Mutations in a nanobody designed against a bacterial HigA family antidote protein

The nanobody covers a mostly helical surface of its target, a bacterial addiction module antidote protein of the HigA family. The surface combines charged and polar side chains with a hydrophobic patch, and is bordered by a few loop residues. All structures are computed, and every effect on binding is a prediction from how a model scores the interface, not a measurement.

Target sequence: MTVIIRKRRPTAPGEILIESILRPRGISISRFAEAVGCSRKHMSDIVNGKVRVEGNMAARIGKVLGTSAQVWINLQAAVDGFEAERAMRRWKPRMTFPPMDQAA

Starting nanobody: QVQLQESGGGLVQPGGSLRLSCAASGRTLDKISPSWFRQAPGKEREFVATAIYSIDATFYADSVQGRFTVSRDNAKNTVYLQMNSLKPEDTAVYYCAIYQKDDGGKGQRYWGQGTQVTVSS

Numbering is sequential along each chain, and all mutations are in the binder. Initially, binder Tyr99, Lys101 and Arg109 in CDR3 engage target Glu15 and Glu19. CDR2 meets the hydrophobic patch, while framework Phe37 and Phe47 rest on target Pro24. Each mutant is built on and compared with the current lead, at first the starting nanobody.

(1) S33V, A57G and Y99F give a mutant that is far inferior by the score. No reliable pose is predicted, so new contacts cannot be read. Phenylalanine lacks the hydroxyl that lets binder Tyr99 hydrogen bond to target Glu15. This may matter, but the mutations in CDR1 (33) and CDR2 (57) could also contribute.

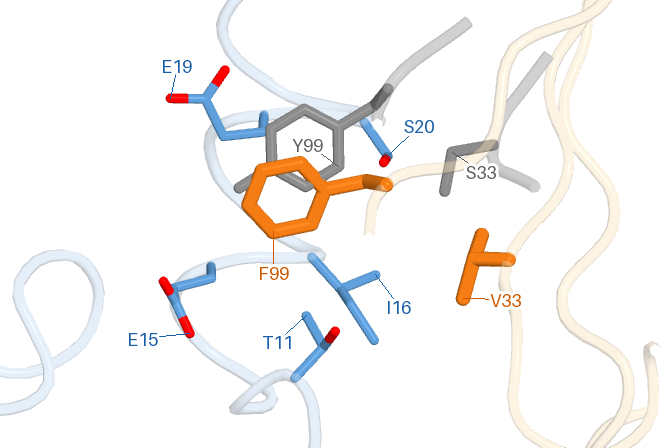
Y99F and S33V near target Glu15, Glu19 and Ser20, with old side chains gray, new ones orange and target residues blue. These views use one predicted model apiece and draw its polar contacts as dashes; the discussion ignores those that don't recur across predictions.

(2) With S54R, F59D and D103Y, the score is essentially unchanged. In CDR2, Asp59 gives up the phenylalanine's packing on target Ile21 and Leu65 but forms a salt bridge with target Arg25. Binder Arg54 packs on target Ile16 and Leu75, which serine only grazed, while Tyr103 in CDR3 makes no lasting contact. The pose shifts and binder Tyr99 leaves target Glu15. Gains and losses may cancel, and the lead is retained.

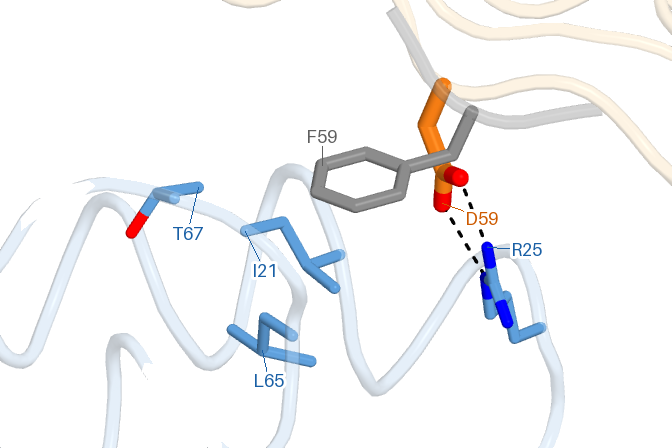
F59D beside target Ile21, Arg25, Leu65 and Thr67.

(3) The mutant carrying S33W, S54P and Y99P is inferior by the score. Binder Pro99 touches target Glu19 but loses Glu15, and neither Trp33 nor Pro54 holds a contact. As the pose shifts, binder Arg109 loses its salt bridge to target Glu19. Weaker pairing with both glutamates is a plausible cause.

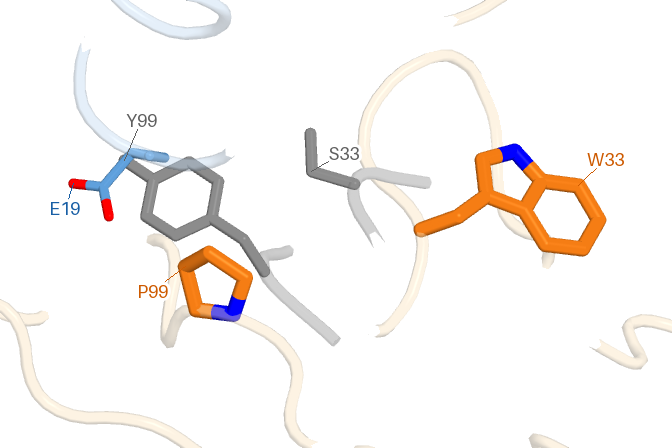
Y99P and S33W with target Glu19, the old binder laid onto the new pose.

(4) S33N, Y99N and K106E also prove inferior by the score. Binder Asn33 gains a hydrogen bond to target Ser20, but the short Asn99 meets target Glu19 and Arg23 without reaching Glu15. Position 106 in CDR3 stays out of contact. In the shifted pose, binder Lys101 and Arg109 both lose their salt bridges, which probably outweighs the new bond.

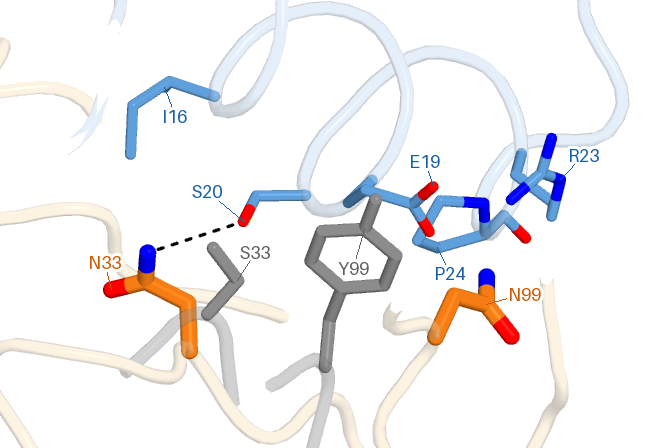
Y99N and S33N near target Glu19, Ser20 and Arg23, the old binder laid onto the new pose.

(5) Combining S33N, A57S and R109N yields a markedly inferior score. The model finds no dependable pose. Binder Arg109 had bonded to both the carboxylate and the backbone of target Glu19, and asparagine has neither its charge nor its reach. That is a likely cost, though the other mutations are not excluded.

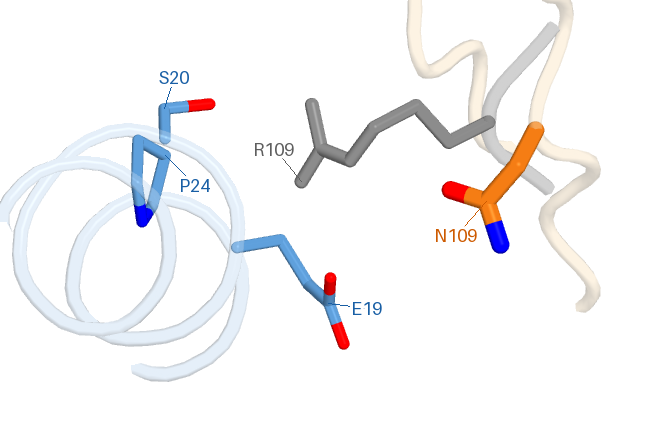
R109N near target Glu19, Ser20 and Pro24, the mutant laid onto the earlier design's pose.

(6) D30P, I52V and D103E produce a mutant that is superior by the score and becomes the current lead. In CDR2, the smaller Val52 keeps isoleucine's contact with target Ser20 but not Ile21, and binder Thr50 gains a hydrogen bond to the Ser20 backbone. Trimming the side chain may let this strand settle against the helix. Binder Pro30 in CDR1 loses aspartate's faint contact with target Arg8, and position 103 remains unengaged.

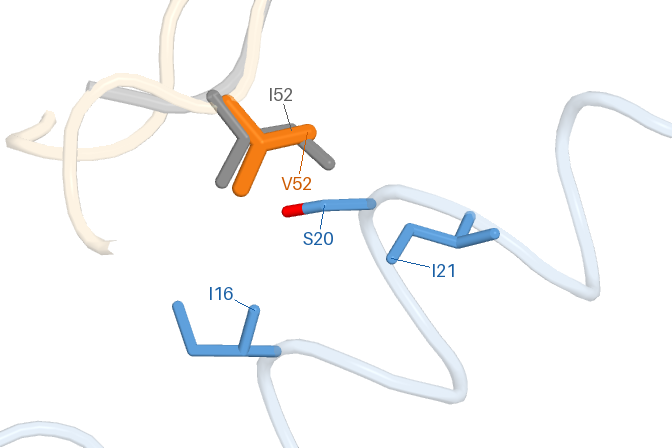
I52V beside target Ile16, Ser20 and Ile21.

(7) T28I, K31Y and S54V are together superior by the score, and all are carried forward. Binder Val54 packs on target Ile16 and Leu75, placing a compact hydrophobic group where serine hardly reached. Binder Ser33 now packs on target Ser20, and Tyr99 recovers packing on Glu15 that lapsed in mutant 6. Valine offers the most direct explanation, although the two CDR1 mutations, neither in steady contact, may help indirectly.

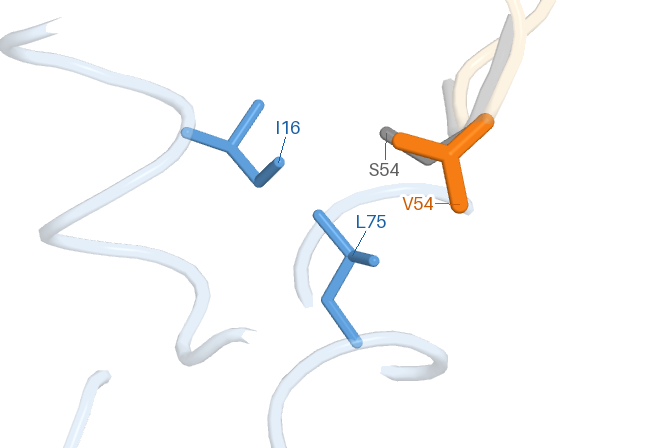
S54V beside target Ile16 and Leu75.

(8) For D56G, A57V and R109W, the score is inferior to that of the current lead. Binder Trp109 lies on target Pro24, giving up arginine's salt bridge and backbone hydrogen bond to Glu19. In CDR2, Val57 packs on target Thr67 and position 56 stays clear of the target. The added packing, and relief from the like charge of target Arg23, apparently do not repay the lost bonds.

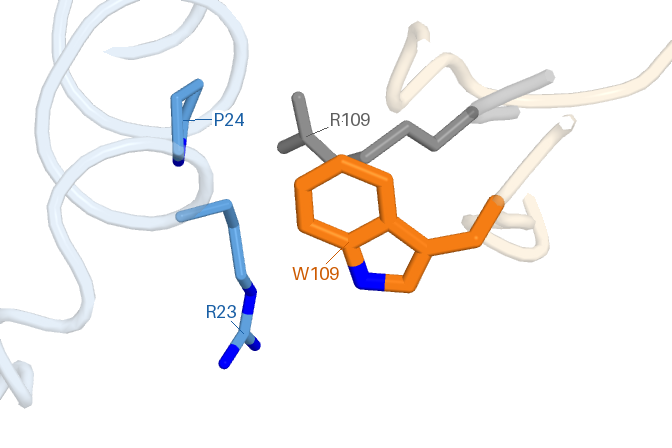
R109W near target Arg23 and Pro24, the old binder laid onto the new pose.

(9) Y99F, K101P and R109Y leave the mutant far inferior by the score. Binder Phe99 retains only packing on target Glu19, Pro101 loses the salt bridge to Glu15, and Tyr109 merely brushes Arg23. Both glutamates thus lose their polar partners. The hydrogen bonds from binder Ser33 and Thr50 to target Ser20 also disappear.

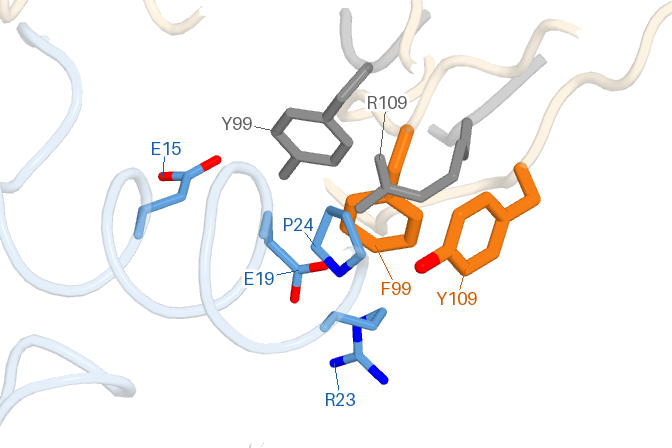
Y99F and R109Y near target Glu15, Glu19, Arg23 and Pro24.

(10) A much inferior score follows F59M, Y99T and K101L. Binder Met59 preserves the phenylalanine's contacts with target Ile21, Arg25 and Leu65, so the likelier cause lies in CDR3. There, Thr99 and Leu101 both abandon target Glu15. The leucine packs on target Thr11, Ile16 and Glu19 but cannot pair with a charge.

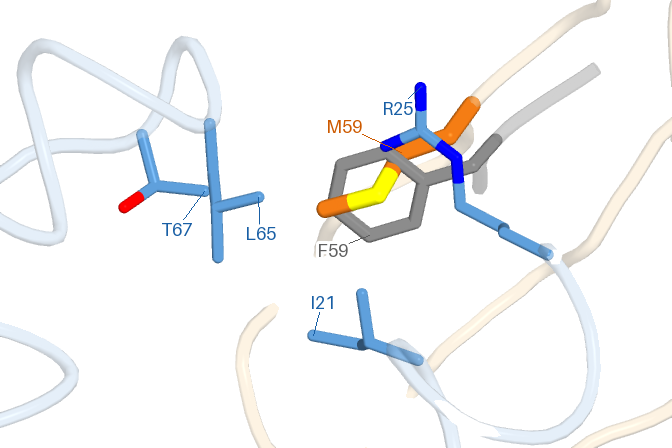
F59M beside target Ile21, Arg25, Leu65 and Thr67.

(11) The mutant with V52I, Q100Y and R109W is far inferior by the score. Binder Trp109 hydrogen bonds to target Glu19 and packs on Pro24, yet supplies no salt bridge. Tyr100 in CDR3 only skims target Arg8. Binder Ile52 touches target Ser20 and Ile21, as valine does in the current lead, but the Thr50 hydrogen bond is lost, consistent with the smaller residue favoring that bond.

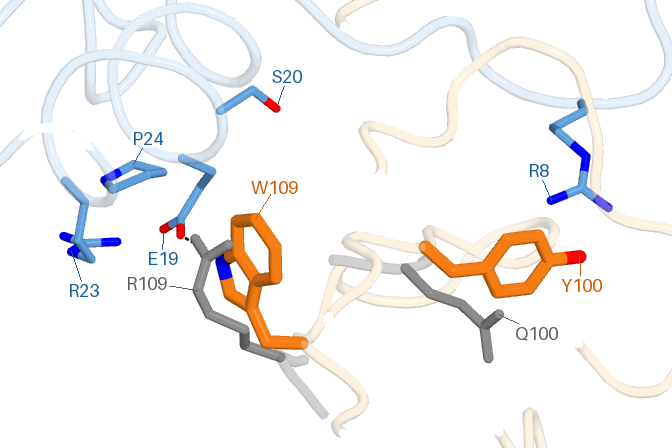
R109W and Q100Y near target Arg8, Glu19, Arg23 and Pro24.

(12) V54L, Y99R and R109L score as greatly inferior. Binder Leu54 keeps valine's contacts with target Ile16 and Leu75. Binder Arg99 takes over the salt bridge to target Glu19 from the now disengaged position 109, but leaves Glu15. Both hydrogen bonds to target Ser20 are lost as well, suggesting that a relocated charge does not replace the original network.

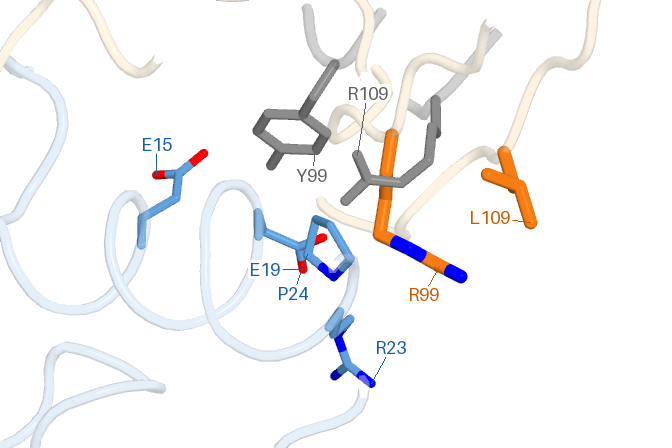
Y99R and R109L near target Glu15, Glu19, Arg23 and Pro24.

(13) With S33H, S35F and F59L, the mutant is again far inferior by the score. In CDR1, His33 keeps a hydrogen bond to target Ser20, and Phe35 adds packing on Ser20 and Pro24. Binder Leu59 reaches target Ile21 but no longer Arg25 or Leu65, and the Thr50 hydrogen bond breaks. Crowding by CDR1 and thinner coverage at position 59 are both possible causes.

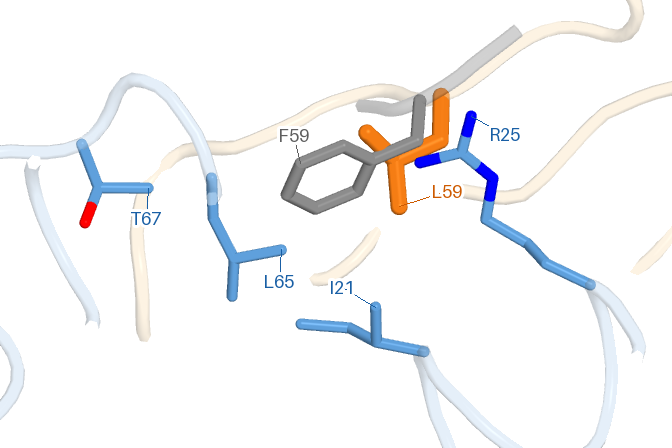
F59L beside target Ile21, Arg25, Leu65 and Thr67.

(14) S33T, S35I and Y99H result in a substantially inferior score. Binder Thr33 loses serine's hold on target Ser20, as does Thr50, and His99 bonds to target Glu19 instead of Glu15. Binder Ile35 packs on target Pro24, which serine scarcely touched, but this seems a poor exchange for the polar contacts.

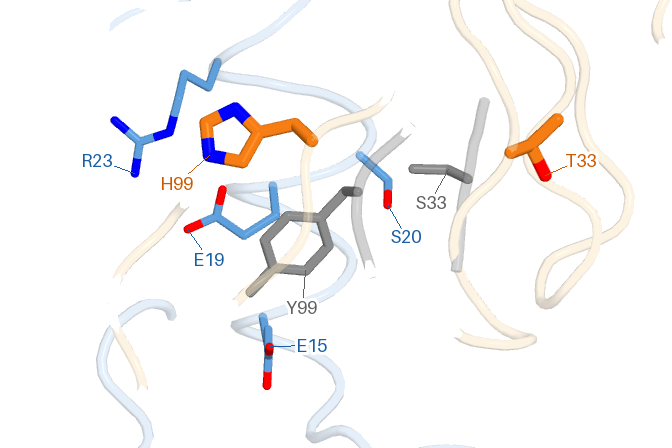
Y99H and S33T near target Glu15, Glu19, Ser20 and Arg23.

(15) The CDR2 mutations V54F, I55L and A57V are far inferior by the score. Binder Phe54 still packs on target Ile16 and Leu75, while Leu55 keeps target Val71 and Trp72 but loses Leu75. Position 57 remains in marginal contact with target Thr67. These modest changes do not fully explain the drop, although the loop may be sensitive to side-chain shape.

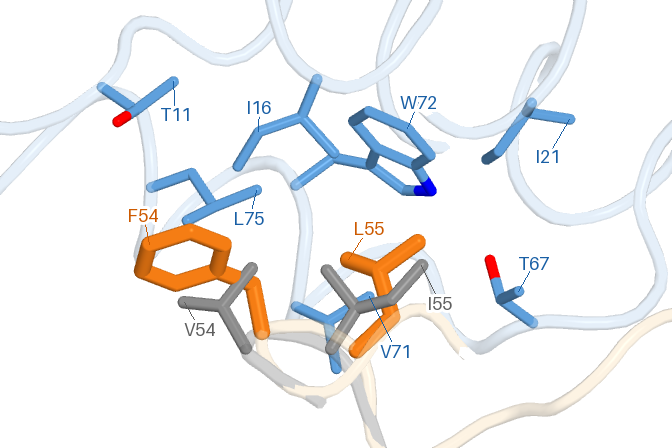
I55L and V54F near target Ile16, Val71, Trp72 and Leu75.

(16) L29G, P34S and Y53W give a mutant that is superior by the score, and it becomes the current lead. None of these positions, two in CDR1 and one in CDR2, steadily touches the target before or after. Binder Val54 even loses target Leu75, and Lys101 loses packing on Glu15 while keeping its salt bridge. The contacts do not explain the gain; altered loop conformation is one possibility.

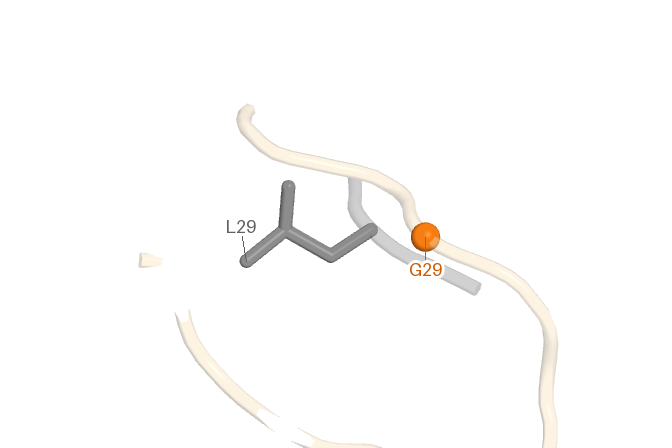
L29G, with no target residue close enough to be drawn.

Mutant 16 is the best design overall, far superior to the starting nanobody by the score and with a confidently predicted interface. It carries T28I, L29G, D30P, K31Y, P34S, I52V, Y53W, S54V and D103E.

Final nanobody: QVQLQESGGGLVQPGGSLRLSCAASGRIGPYISSSWFRQAPGKEREFVATAVWVIDATFYADSVQGRFTVSRDNAKNTVYLQMNSLKPEDTAVYYCAIYQKDEGGKGQRYWGQGTQVTVSS

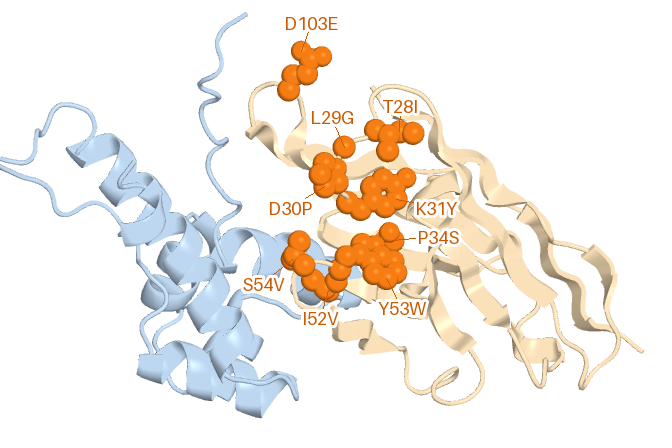
The final complex, with the target pale blue, the binder pale orange and side chains that differ from the start as orange spheres.

Because mutations come in groups, the preferences of this target are inferences. The predictions favor long polar and positive side chains against target Glu15 and Glu19: binder Tyr99 and Lys101 for the first, and Arg109 for the second. Every mutant replacing one of these is inferior, although mutant 2 suggests that loss of the tyrosine's hydrogen bond can be offset.

Around target Ser20, the predictions favor small residues, with binder Ser33 and Thr50 forming hydrogen bonds and Val52 packing alongside. The hydrophobic patch suits binder Val54 on target Ile16, and Ile55 on target Val71, Trp72 and Leu75. Binder Phe59 covers target Ile21, Arg25 and Leu65, though an aspartate paired with Arg25 appears tolerable. Framework Phe37 and Phe47 cover target Pro24 throughout the successive leads and are untested.

The predictions argue against trading the CDR3 salt bridges for hydrophobic packing, enlarging binder positions 33 and 35, or replacing Ile55 or Ala57. They favor keeping these contacts while varying nearby CDR1 and CDR2 positions that make little or no contact.